The target was a bacterial HTH HARE-type domain-containing protein.

Target sequence: MENQQEIILKTLEILLEIQLSSVKKALGKDVSKSNIIRRKSVKRKSMIEYCVQILTGEQGPLHVDKLVNILEERFGRVTDRDPLSSALAKKAKQGLLVRRVSPAMFEILS

Starting antibody Fv, numbered sequentially along each chain: VH: QVQLQQSGTELKKPGASVKISCKATGYTFTKYAIEWIKQRPGHGLEWIGEILIRSGYTNYNENFKGKATFTANTSSNTVYMQLSSLTSEDSAVYYCARYHNDAPLAYWGQGTLVTVSA VL: DIVMTQSQKFMSTSVGDRVSVTCKASQNVNDFLAWYQEKPGQSPKTLIYSASNRFSGVPDRFTGSASGTDFTLTITNVQSEDLAEYFCQQYLSFPYTFGGGTKLEIK

Structure prediction before any mutation:
Amino acid sequence: MENQQEIILKTLEILLEIQLSSVKKALGKDVSKSNIIRRKSVKRKSMIEYCVQILTGEQGPLHVDKLVNILEERFGRVTDRDPLSSALAKKAKQGLLVRRVSPAMFEILS
Amino acid sequence: QVQLQQSGTELKKPGASVKISCKATGYTFTKYAIEWIKQRPGHGLEWIGEILIRSGYTNYNENFKGKATFTANTSSNTVYMQLSSLTSEDSAVYYCARYHNDAPLAYWGQGTLVTVSA
Amino acid sequence: DIVMTQSQKFMSTSVGDRVSVTCKASQNVNDFLAWYQEKPGQSPKTLIYSASNRFSGVPDRFTGSASGTDFTLTITNVQSEDLAEYFCQQYLSFPYTFGGGTKLEIK
């Protein structure tokens, strides 16, 4: 079972911070350095960045179906095959990050 | 609450093998990889490898190929690491750990001490 | 293998101080860099992932930053409970590798 109580409590914390910021603004206080600003500093990696990580560890190309499986099993990221394949093919056509070996087969660009 | 509960201390002789368990609770066992780490005083931390539970896909540090073997039992939500042909170099604390999002070792087990001596 | 170097093996500081633990990667790891805290008698605990993201429940006095292959864990307003060993780890490329650790002592 995932840590649902922690997720719920963190969601409540964010909501309470937003409410506090609104009250501070209504009272004429400076909210520019509130906890809400701190929350925006968290950056999530893109699916392409995760694919680079996966392909960097491989000795040879992987089929996009395997990339989809590893994205979920290693990183907990669920993605659709076709949008991922299209994004990887676009990067490969641009000569960036990956190369396309055959249809739906990608490897790291050394 | 995600928890990784490891089996207890092992005292072994050279040439024996040992099997360390890592029981996972608080999440869907098959959704996340389990990583294994070795800690020796004076030698720091070493990544042994990982097992992706649903597929059974494994990745081993080259230094541990032939030494370590990962298996999983989805009925008991438990991952195992077997260490073969033990030597004094295998005396260490061994940890299992789990990914959370893009944090690779987000949750750690309590560690299992293995001591190999004649 | 990518070598992670923590050049300071020991650091000593006082409660309320600011301290920085450094880590250098032998090659580009992008932002696939994590920091761990190991307190005496306890398992390691994740502090930072993706070079600068705090893990859940980590106080905001811990911050991670990066410049190229140089990575820094900064602890402000050091507390007595920060007595620990701190490790960096890269997770871009197999095998994942750790720094040698930095022991922080609190006066």
């Amino acid at each position: 079972m995932e840590n649902q109580q922690e997720i719920i409590l963190k969601t409540l914390e964010i909501l309470l911070e937003i409410q506090l910021s609104s009250v501070k603004k209504a009272l004429g206080k400076d909210v520019s350095k509130s906890n809400i600003i701190r929350r925006k500093s968290v950056k999530r990696k893109s699916m392409i960045e995760y694919c680079v990580q996966i392909l960097t560890g491989e000795q040879g190309p992987l089929h996009v179906d395997k990339l989809v499986n590893i994205l979920e099993e290693r990183f907990g990221r669920v993605t659709d095959r076709d949008p991922l394949s299209s994004a990887l093919a676009k990067k490969a056509k641009q000569g960036l990050l990956v190369r396309r070996v055959s249809p739906a087969m990608f490897e790291i660009l050394s | 609450q995600v928890q990784l509960q490891q089996s207890g201390t092992e005292l072994k002789k050279p040439g024996a093998s040992v099997k360390i368990s890592c029981k996972a609770t608080g999440y869907t066992f098959t959704k996340y990889a389990i990583e294994w780490i070795k800690q020796r005083p004076g030698h720091g931390l070493e990544w042994i490898g990982e097992i992706l539970i649903r597929s059974g896909y494994t990745n081993y540090n080259e230094n541990f190929k032939g030494k370590a073997t990962f298996t999983a039992n989805t009925s008991s939500n438990t991952v195992y690491m077997q260490l073969s042909s033990l030597t004094s170099e295998d005396s260490a604390v061994y940890y299992c750990a789990r990914y959370h999002n893009d944090a690779p070792l987000a949750y750690w087990g309590q560690g299992t001490l293995v001591t190999v001596s004649a | 293998d990518i070598v992670m170097t923590q050049s300071q093996k020991f650091m000593s500081t006082s409660v309320g101080d600011r301290v920085s633990v450094t880590c250098k990667a032998s090659q580009n790891v992008n932002d696939f860099l994590a920091w761990y805290q190991e307190k005496p008698g306890q398992s390691p605990k994740t502090l930072i992932y993706s070079a600068s993201n705090r893990f859940s429940g980590v106080p905001d006095r811990f911050t991670g930053s990066a410049s190229g292959t140089d990575f820094t864990l900064t602890i402000t307003n050091v507390q007595s409970e920060d007595l620990a060993e701190y490790f960096c780890q890269q997770y871009l490329s197999f095998p994942y590798t750790f720094g040698g650790g930095t022991k922080l002592e609190i006066k």

All structures and binding outcomes here are computer predictions, not measurements.

The first design combined heavy-chain G26F with light-chain F32E. Gly26 had grazed target Glu2, while Phe32 had packed against target Lys45 and Gln53. With these substitutions, predicted binding came out far weaker than for the starting antibody, which remained the current lead. No reliable pose emerged. Replacing an aromatic face with a carboxylate may have cost packing, although either change could have been responsible.

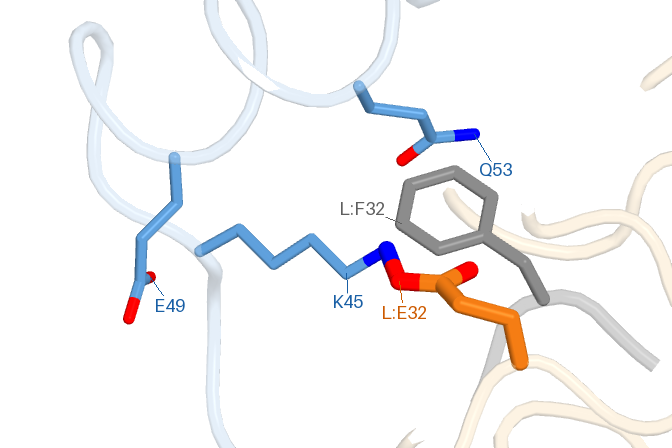
Light-chain F32E near target Lys45, Glu49 and Gln53, with the old side chain gray, the new one orange and the target blue. Each close-up shows one of several predicted models, with close polar atoms joined by dashes; the text follows the consensus of the predictions, so the two can differ.

The next design paired light-chain F32E with light-chain R54E, at an arginine that had no consistent target contact. The prediction was for greatly weakened binding, and the pair was dropped. The pose was again uncertain. Suspicion fell on the shared F32E, which may have brought negative charge too near target Glu49, but it was never tested alone.

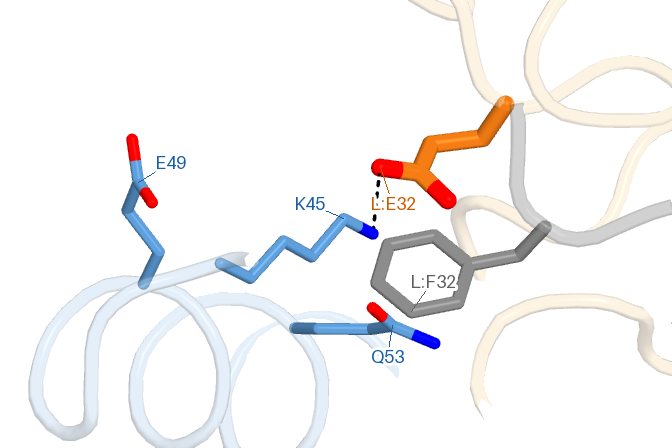
Light-chain F32E beside target Lys45, Glu49 and Gln53.

Light-chain S50Y replaced a CDR-L2 serine that hydrogen-bonded to target Lys45. In the model, this variant seemed to bind less strongly than the current lead. The new ring packed against target Lys45 and Tyr50 and hydrogen-bonded to the latter, but the pose shifted and light-chain Phe94 lost its packing on target Arg74. Accommodating the larger residue apparently cost more than its contacts repaid.

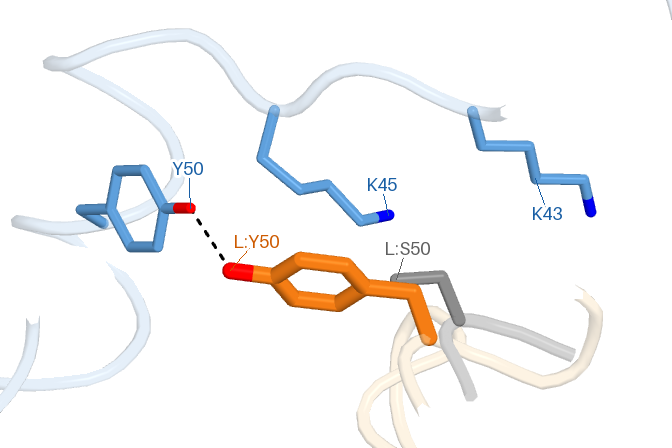
Light-chain S50Y with target Lys43, Lys45 and Tyr50.

Heavy-chain L52Y altered a CDR-H2 leucine that rested on target Ile70 and Glu73. Set against the current lead, the variant was a much weaker predicted binder. It had no dependable pose, perhaps because a broad, rigid ring could not fit against this helix.

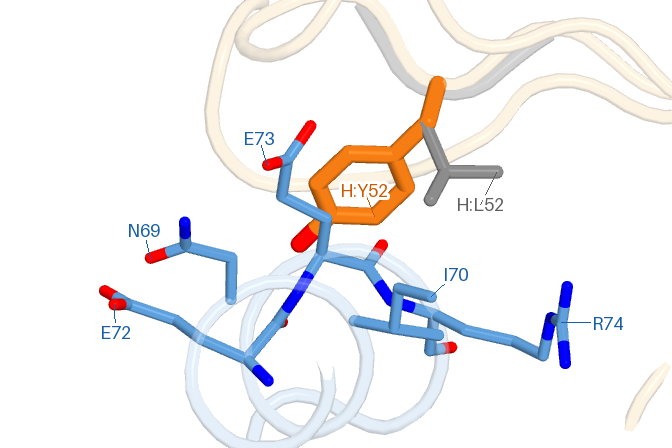
Heavy-chain L52Y overlaid on the earlier pose, near target Ile70, Glu73 and Arg74.

Heavy-chain A33D changed a CDR-H1 residue whose backbone hydrogen-bonded to that of target Glu73. One would have expected this variant to bind far more weakly than the current lead. The model could not place it with confidence. So close an approach probably left little room for a larger side chain, especially one sharing the glutamate's charge.

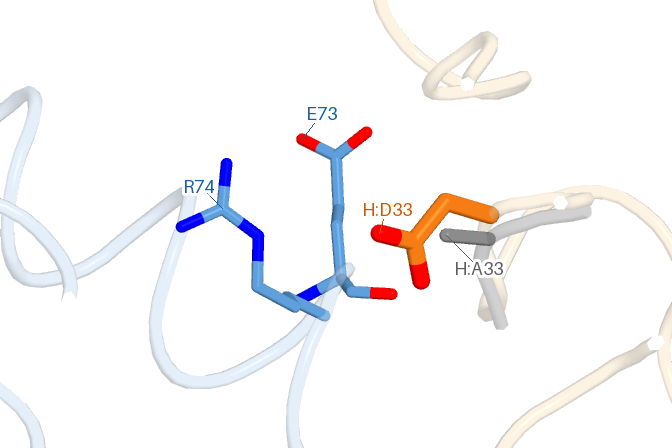
Heavy-chain A33D overlaid on the earlier pose, beside target Glu73 and Arg74.

Heavy-chain E50R reversed the charge of a residue that formed a salt bridge with target Arg74. Computed binding came out far weaker than for the current lead. No convincing pose remained, plausibly because attraction had given way to repulsion between arginines.

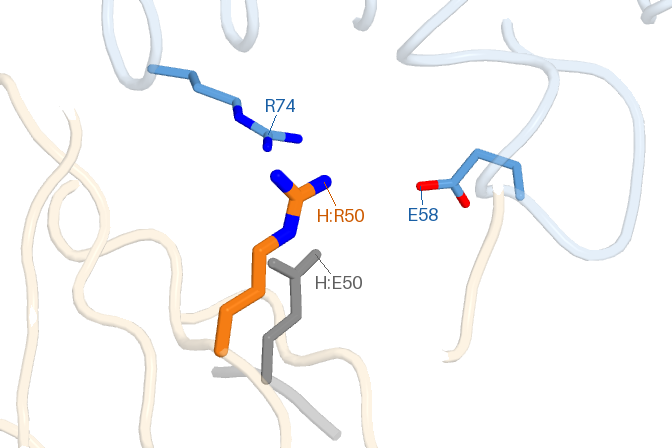
Heavy-chain E50R with target Glu58 and Arg74.

Heavy-chain L52V shortened the side chain lying on target Ile70 and Glu73. The forecast was a steep loss of binding relative to the current lead. The complex was poorly defined. Valine is hydrophobic too, but it branches next to the backbone and may have lacked the necessary reach.

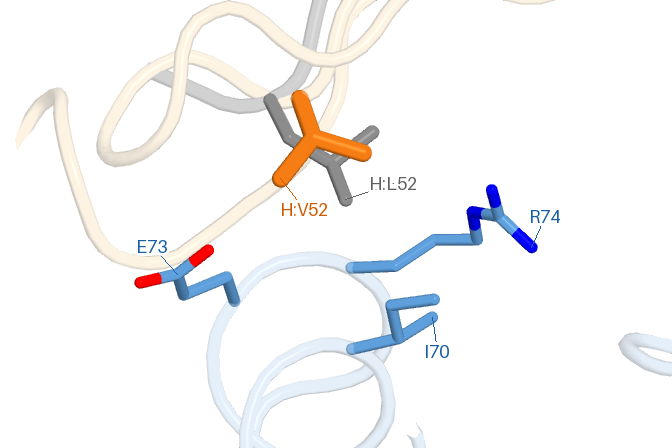
Heavy-chain L52V facing target Ile70, Glu73 and Arg74.

Heavy-chain L52V was then joined by light-chain S93T, at a CDR-L3 serine that brushed target Thr56. The modelled variant appeared to bind much less strongly than the current lead, which was retained. There was no reliable pose. Valine alone had done the same, so this revealed little about threonine.

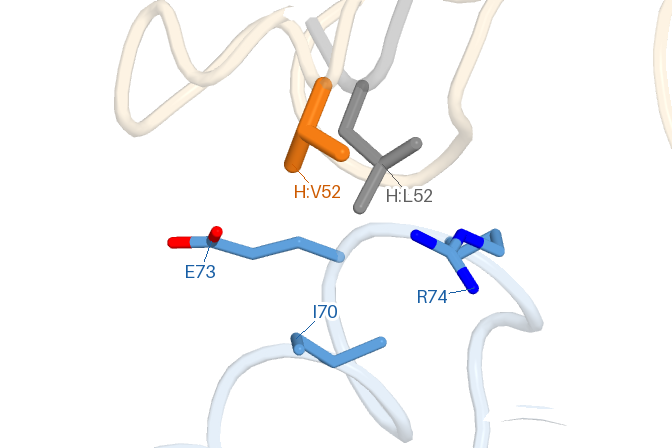
Heavy-chain L52V near target Ile70, Glu73 and Arg74.

Another design combined heavy-chain L52M and D102E. Leu52 had covered target Ile70 and Glu73, while Asp102 in CDR-H3 had packed against target Lys45 and Tyr50 and hydrogen-bonded to the tyrosine. This variant was a stronger predicted binder and became the current lead, carrying both substitutions forward. Met52 extended its packing to target Arg74. Glu102 formed salt bridges with target Arg44 and Arg77 and packed on Tyr50 and Arg77. As the pose shifted, light-chain Phe32 gained target Tyr50 and light-chain Phe94 lost target Arg74. Longer, flexible side chains probably reached their partners more easily, though the credit could not be divided between them.

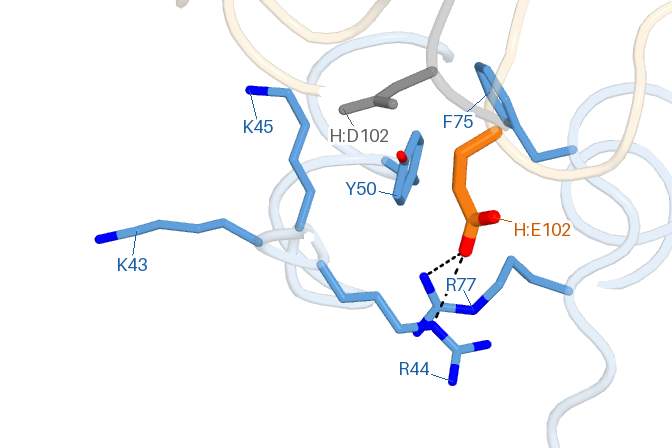
Heavy-chain D102E among target Arg44, Lys45, Tyr50 and Arg77.

Heavy-chain R54Y was tried with light-chain N53W. Arg54 had formed salt bridges with target Glu72 and Glu73, while Asn53 had touched target Val42 and hydrogen-bonded to the Lys43 backbone. The variant was expected to bind more weakly than the current lead and was set aside. Tyr54 merely packed on target Glu73, and Trp53 lay against target Lys43 and Arg44. In the shifted pose, CDR-H1 gained packing while light-chain Asn30, Phe32 and Leu92 lost contacts. The added aromatic surface apparently did not make up for the lost polar bonds.

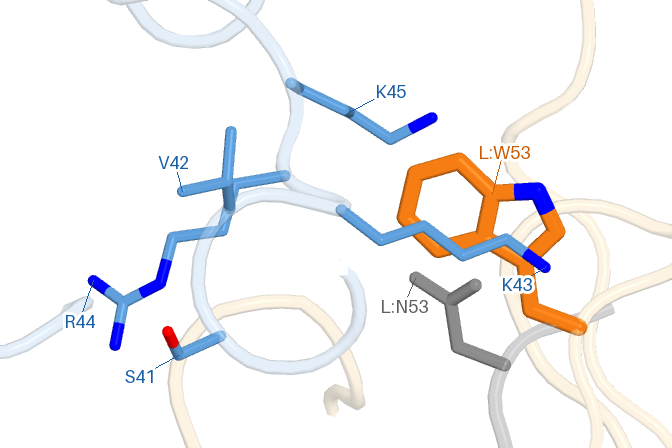
Light-chain N53W alongside target Val42, Lys43 and Arg44.

Heavy-chain E50K and Y99D changed both the salt-bridge partner of target Arg74 and a CDR-H3 ring that packed on target Arg74 and Phe75. Predicted binding came out far weaker than for the current lead. No trustworthy pose was found. Lysine probably repelled the target arginine, as suspected for E50R, and losing the ring may have added to the damage.

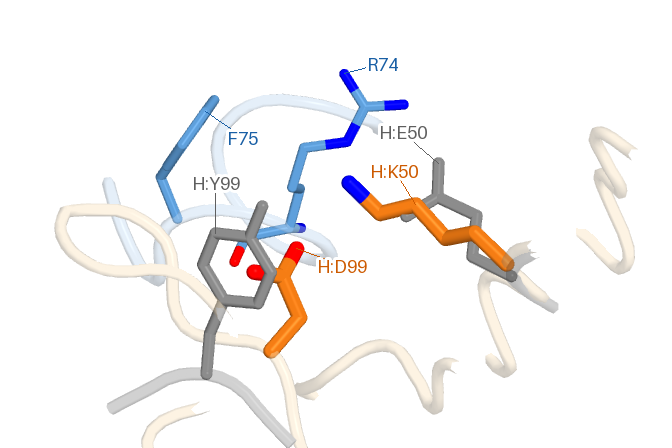
Heavy-chain Y99D and E50K overlaid on the earlier pose, near target Arg74 and Phe75.

Light-chain L92Y replaced a CDR-L3 leucine that packed on target Gln53. The prediction was essentially unchanged binding, and the current lead stood. Tyr92 only skimmed target Val52, Gln53 and Thr56. Meanwhile, heavy-chain Glu102 gained a hydrogen bond to target Tyr50, and light-chain Phe94 regained target Arg74, perhaps offsetting the looser local fit.

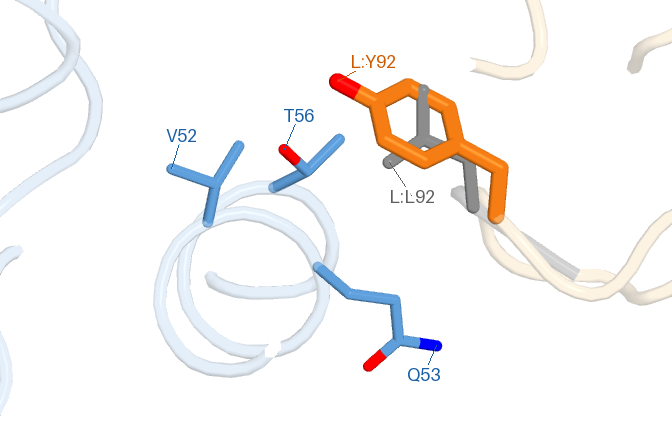
Light-chain L92Y near target Val52, Gln53 and Thr56.

Light-chain F94R exchanged a ring resting on target Gly57 for a positive charge. The modelled variant seemed to bind about as strongly as the current lead and was not adopted. Arg94 formed a salt bridge with target Glu58 and a hydrogen bond to the target Ile54 backbone. However, it sat close to target Arg74, and heavy-chain Arg54 lost a backbone hydrogen bond with target Glu73. Gains and losses presumably cancelled.

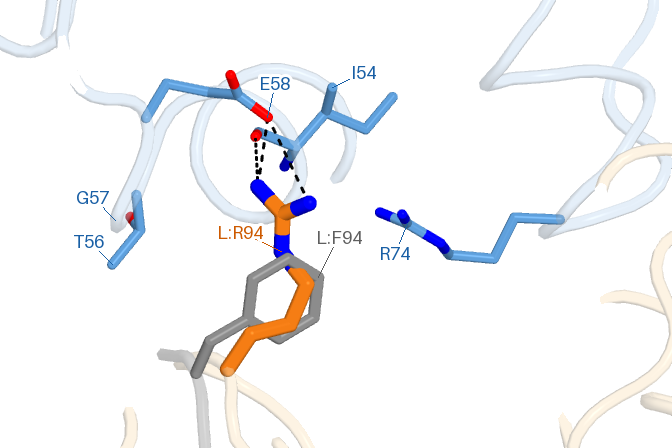
Light-chain F94R among target Ile54, Gly57, Glu58 and Arg74.

Heavy-chain E102L removed the carboxylate that paired with target Arg44 and Arg77. Compared with the current lead, the variant was a far weaker predicted binder. It lacked a well-defined pose, suggesting that hydrophobic bulk could not stand in for negative charge in this basic patch.

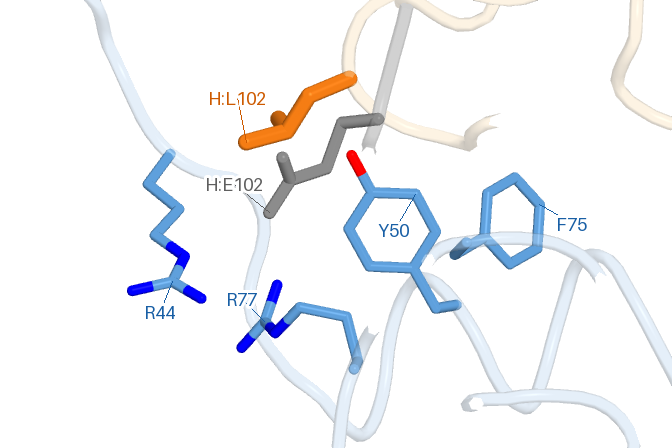
Heavy-chain E102L overlaid on the earlier pose, with target Arg44, Tyr50 and Arg77.

Light-chain S50K altered a serine that by now only grazed target Lys45 and Tyr50. One would have expected this variant to bind much more weakly than the current lead. Its placement was uncertain. Like tyrosine, lysine may have been too large here, and it also brought positive charge toward the target's basic Lys43–Lys45 loop.

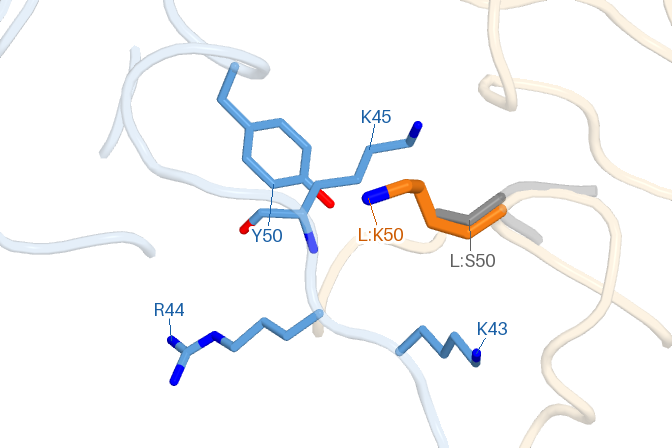
Light-chain S50K overlaid on the earlier pose, near target Lys43, Arg44, Lys45 and Tyr50.

Heavy-chain N59Y enlarged a CDR-H2 residue in marginal contact with target Glu58 and Arg74. Predicted binding came out stronger, and this design became the current lead. Tyr59 both packed against target Glu58 and hydrogen-bonded to it. The longer side chain probably closed a gap that asparagine had left open.

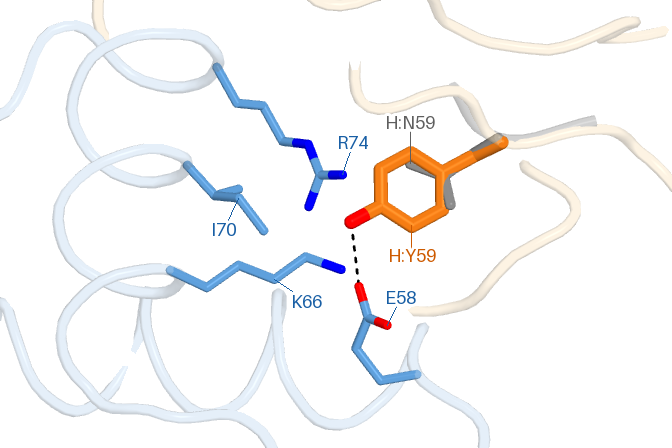
Heavy-chain N59Y with target Glu58, Lys66, Ile70 and Arg74.

Heavy-chain R54Y and Y99D were next combined, replacing the arginine paired with target Glu72 and Glu73 and the ring on target Arg74 and Phe75. The forecast was greatly weakened binding, and neither was kept. Tyr54 made no lasting contact, Asp99 scarcely reached target Arg74, and light-chain Phe94 left target Gly57 as the pose moved. Charge pairing and aromatic packing had been lost together, so neither substitution could be singled out.

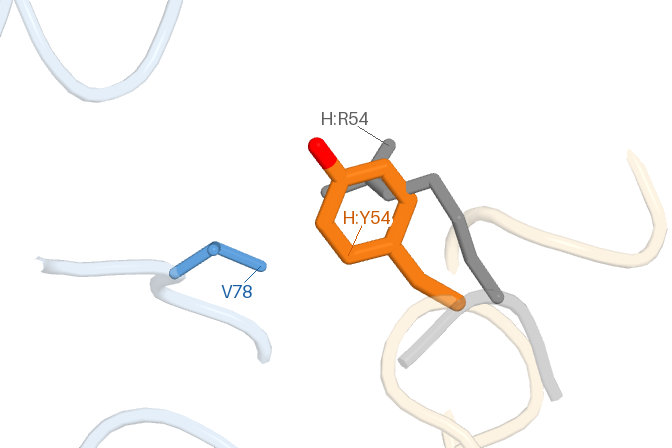
Heavy-chain R54Y near target Val78, with the earlier binder overlaid on the new pose.

Light-chain S93G removed the side chain of the serine that brushed target Thr56. In the model, this variant seemed to bind more strongly than the current lead, and it was kept. Gly93 still made only slight contact, but neighboring Leu92 now packed on target Thr56. Glycine's backbone freedom may have let CDR-L3 settle closer.

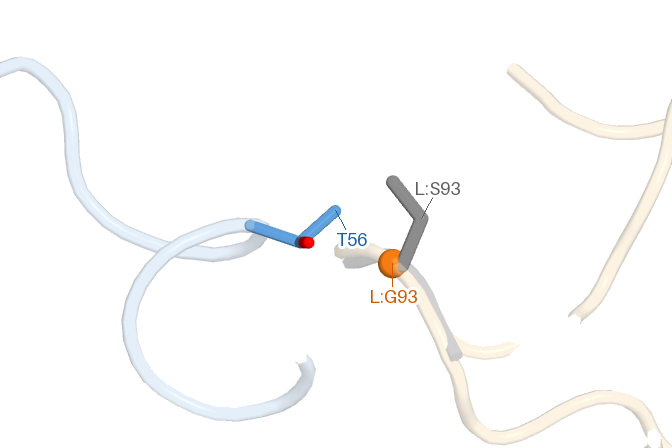
Light-chain S93G beside target Thr56.

That design was the best overall, carrying heavy-chain L52M, N59Y and D102E and light-chain S93G. Its interface was modelled with confidence, and its predicted binding was far stronger than that of the starting antibody.

Final sequence: VH: QVQLQQSGTELKKPGASVKISCKATGYTFTKYAIEWIKQRPGHGLEWIGEIMIRSGYTYYNENFKGKATFTANTSSNTVYMQLSSLTSEDSAVYYCARYHNEAPLAYWGQGTLVTVSA VL: DIVMTQSQKFMSTSVGDRVSVTCKASQNVNDFLAWYQEKPGQSPKTLIYSASNRFSGVPDRFTGSASGTDFTLTITNVQSEDLAEYFCQQYLGFPYTFGGGTKLEIK

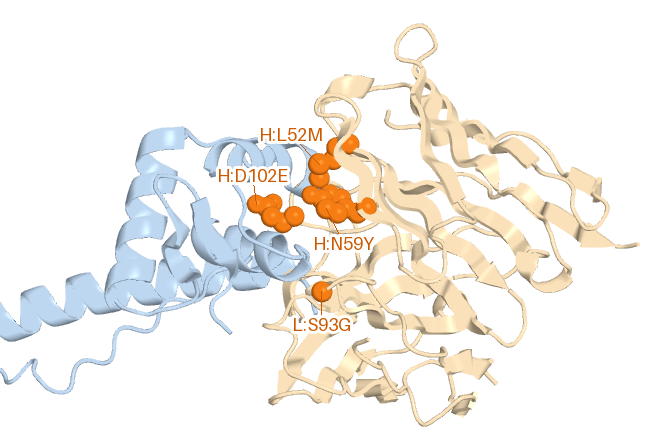
The final complex, with the target pale blue, the binder pale orange and side chains that differ from the start as orange spheres.

The predictions favored a close fit to the target helix spanning Ile70 to Phe75. On the heavy chain, this meant small Ala33, acidic Glu50 opposite target Arg74, and a flexible hydrophobic residue at 52, methionine or leucine rather than valine or tyrosine. Heavy-chain Arg54 and Ser55 engaged target Glu73, and Tyr99 covered target Arg74 and Phe75, though these were never varied singly. On either side, the predictions favored an acid at heavy-chain 102, with glutamate reaching target Arg44 and Arg77, and tyrosine at heavy-chain 59 for target Glu58.

On the light chain, they favored keeping Phe32 against target Lys45, Tyr50 and Gln53, with Tyr91 and Tyr96 hydrogen-bonding to that glutamine, a small serine at 50 and glycine at 93. Light-chain positions 92 and 94 tolerated the alternatives tried without gain. The predictions argued against positive charge at heavy-chain or light-chain 50, an acid at heavy-chain 33, loss of the acid at heavy-chain 102, and bulk that won local contacts while unsettling the rest of the interface.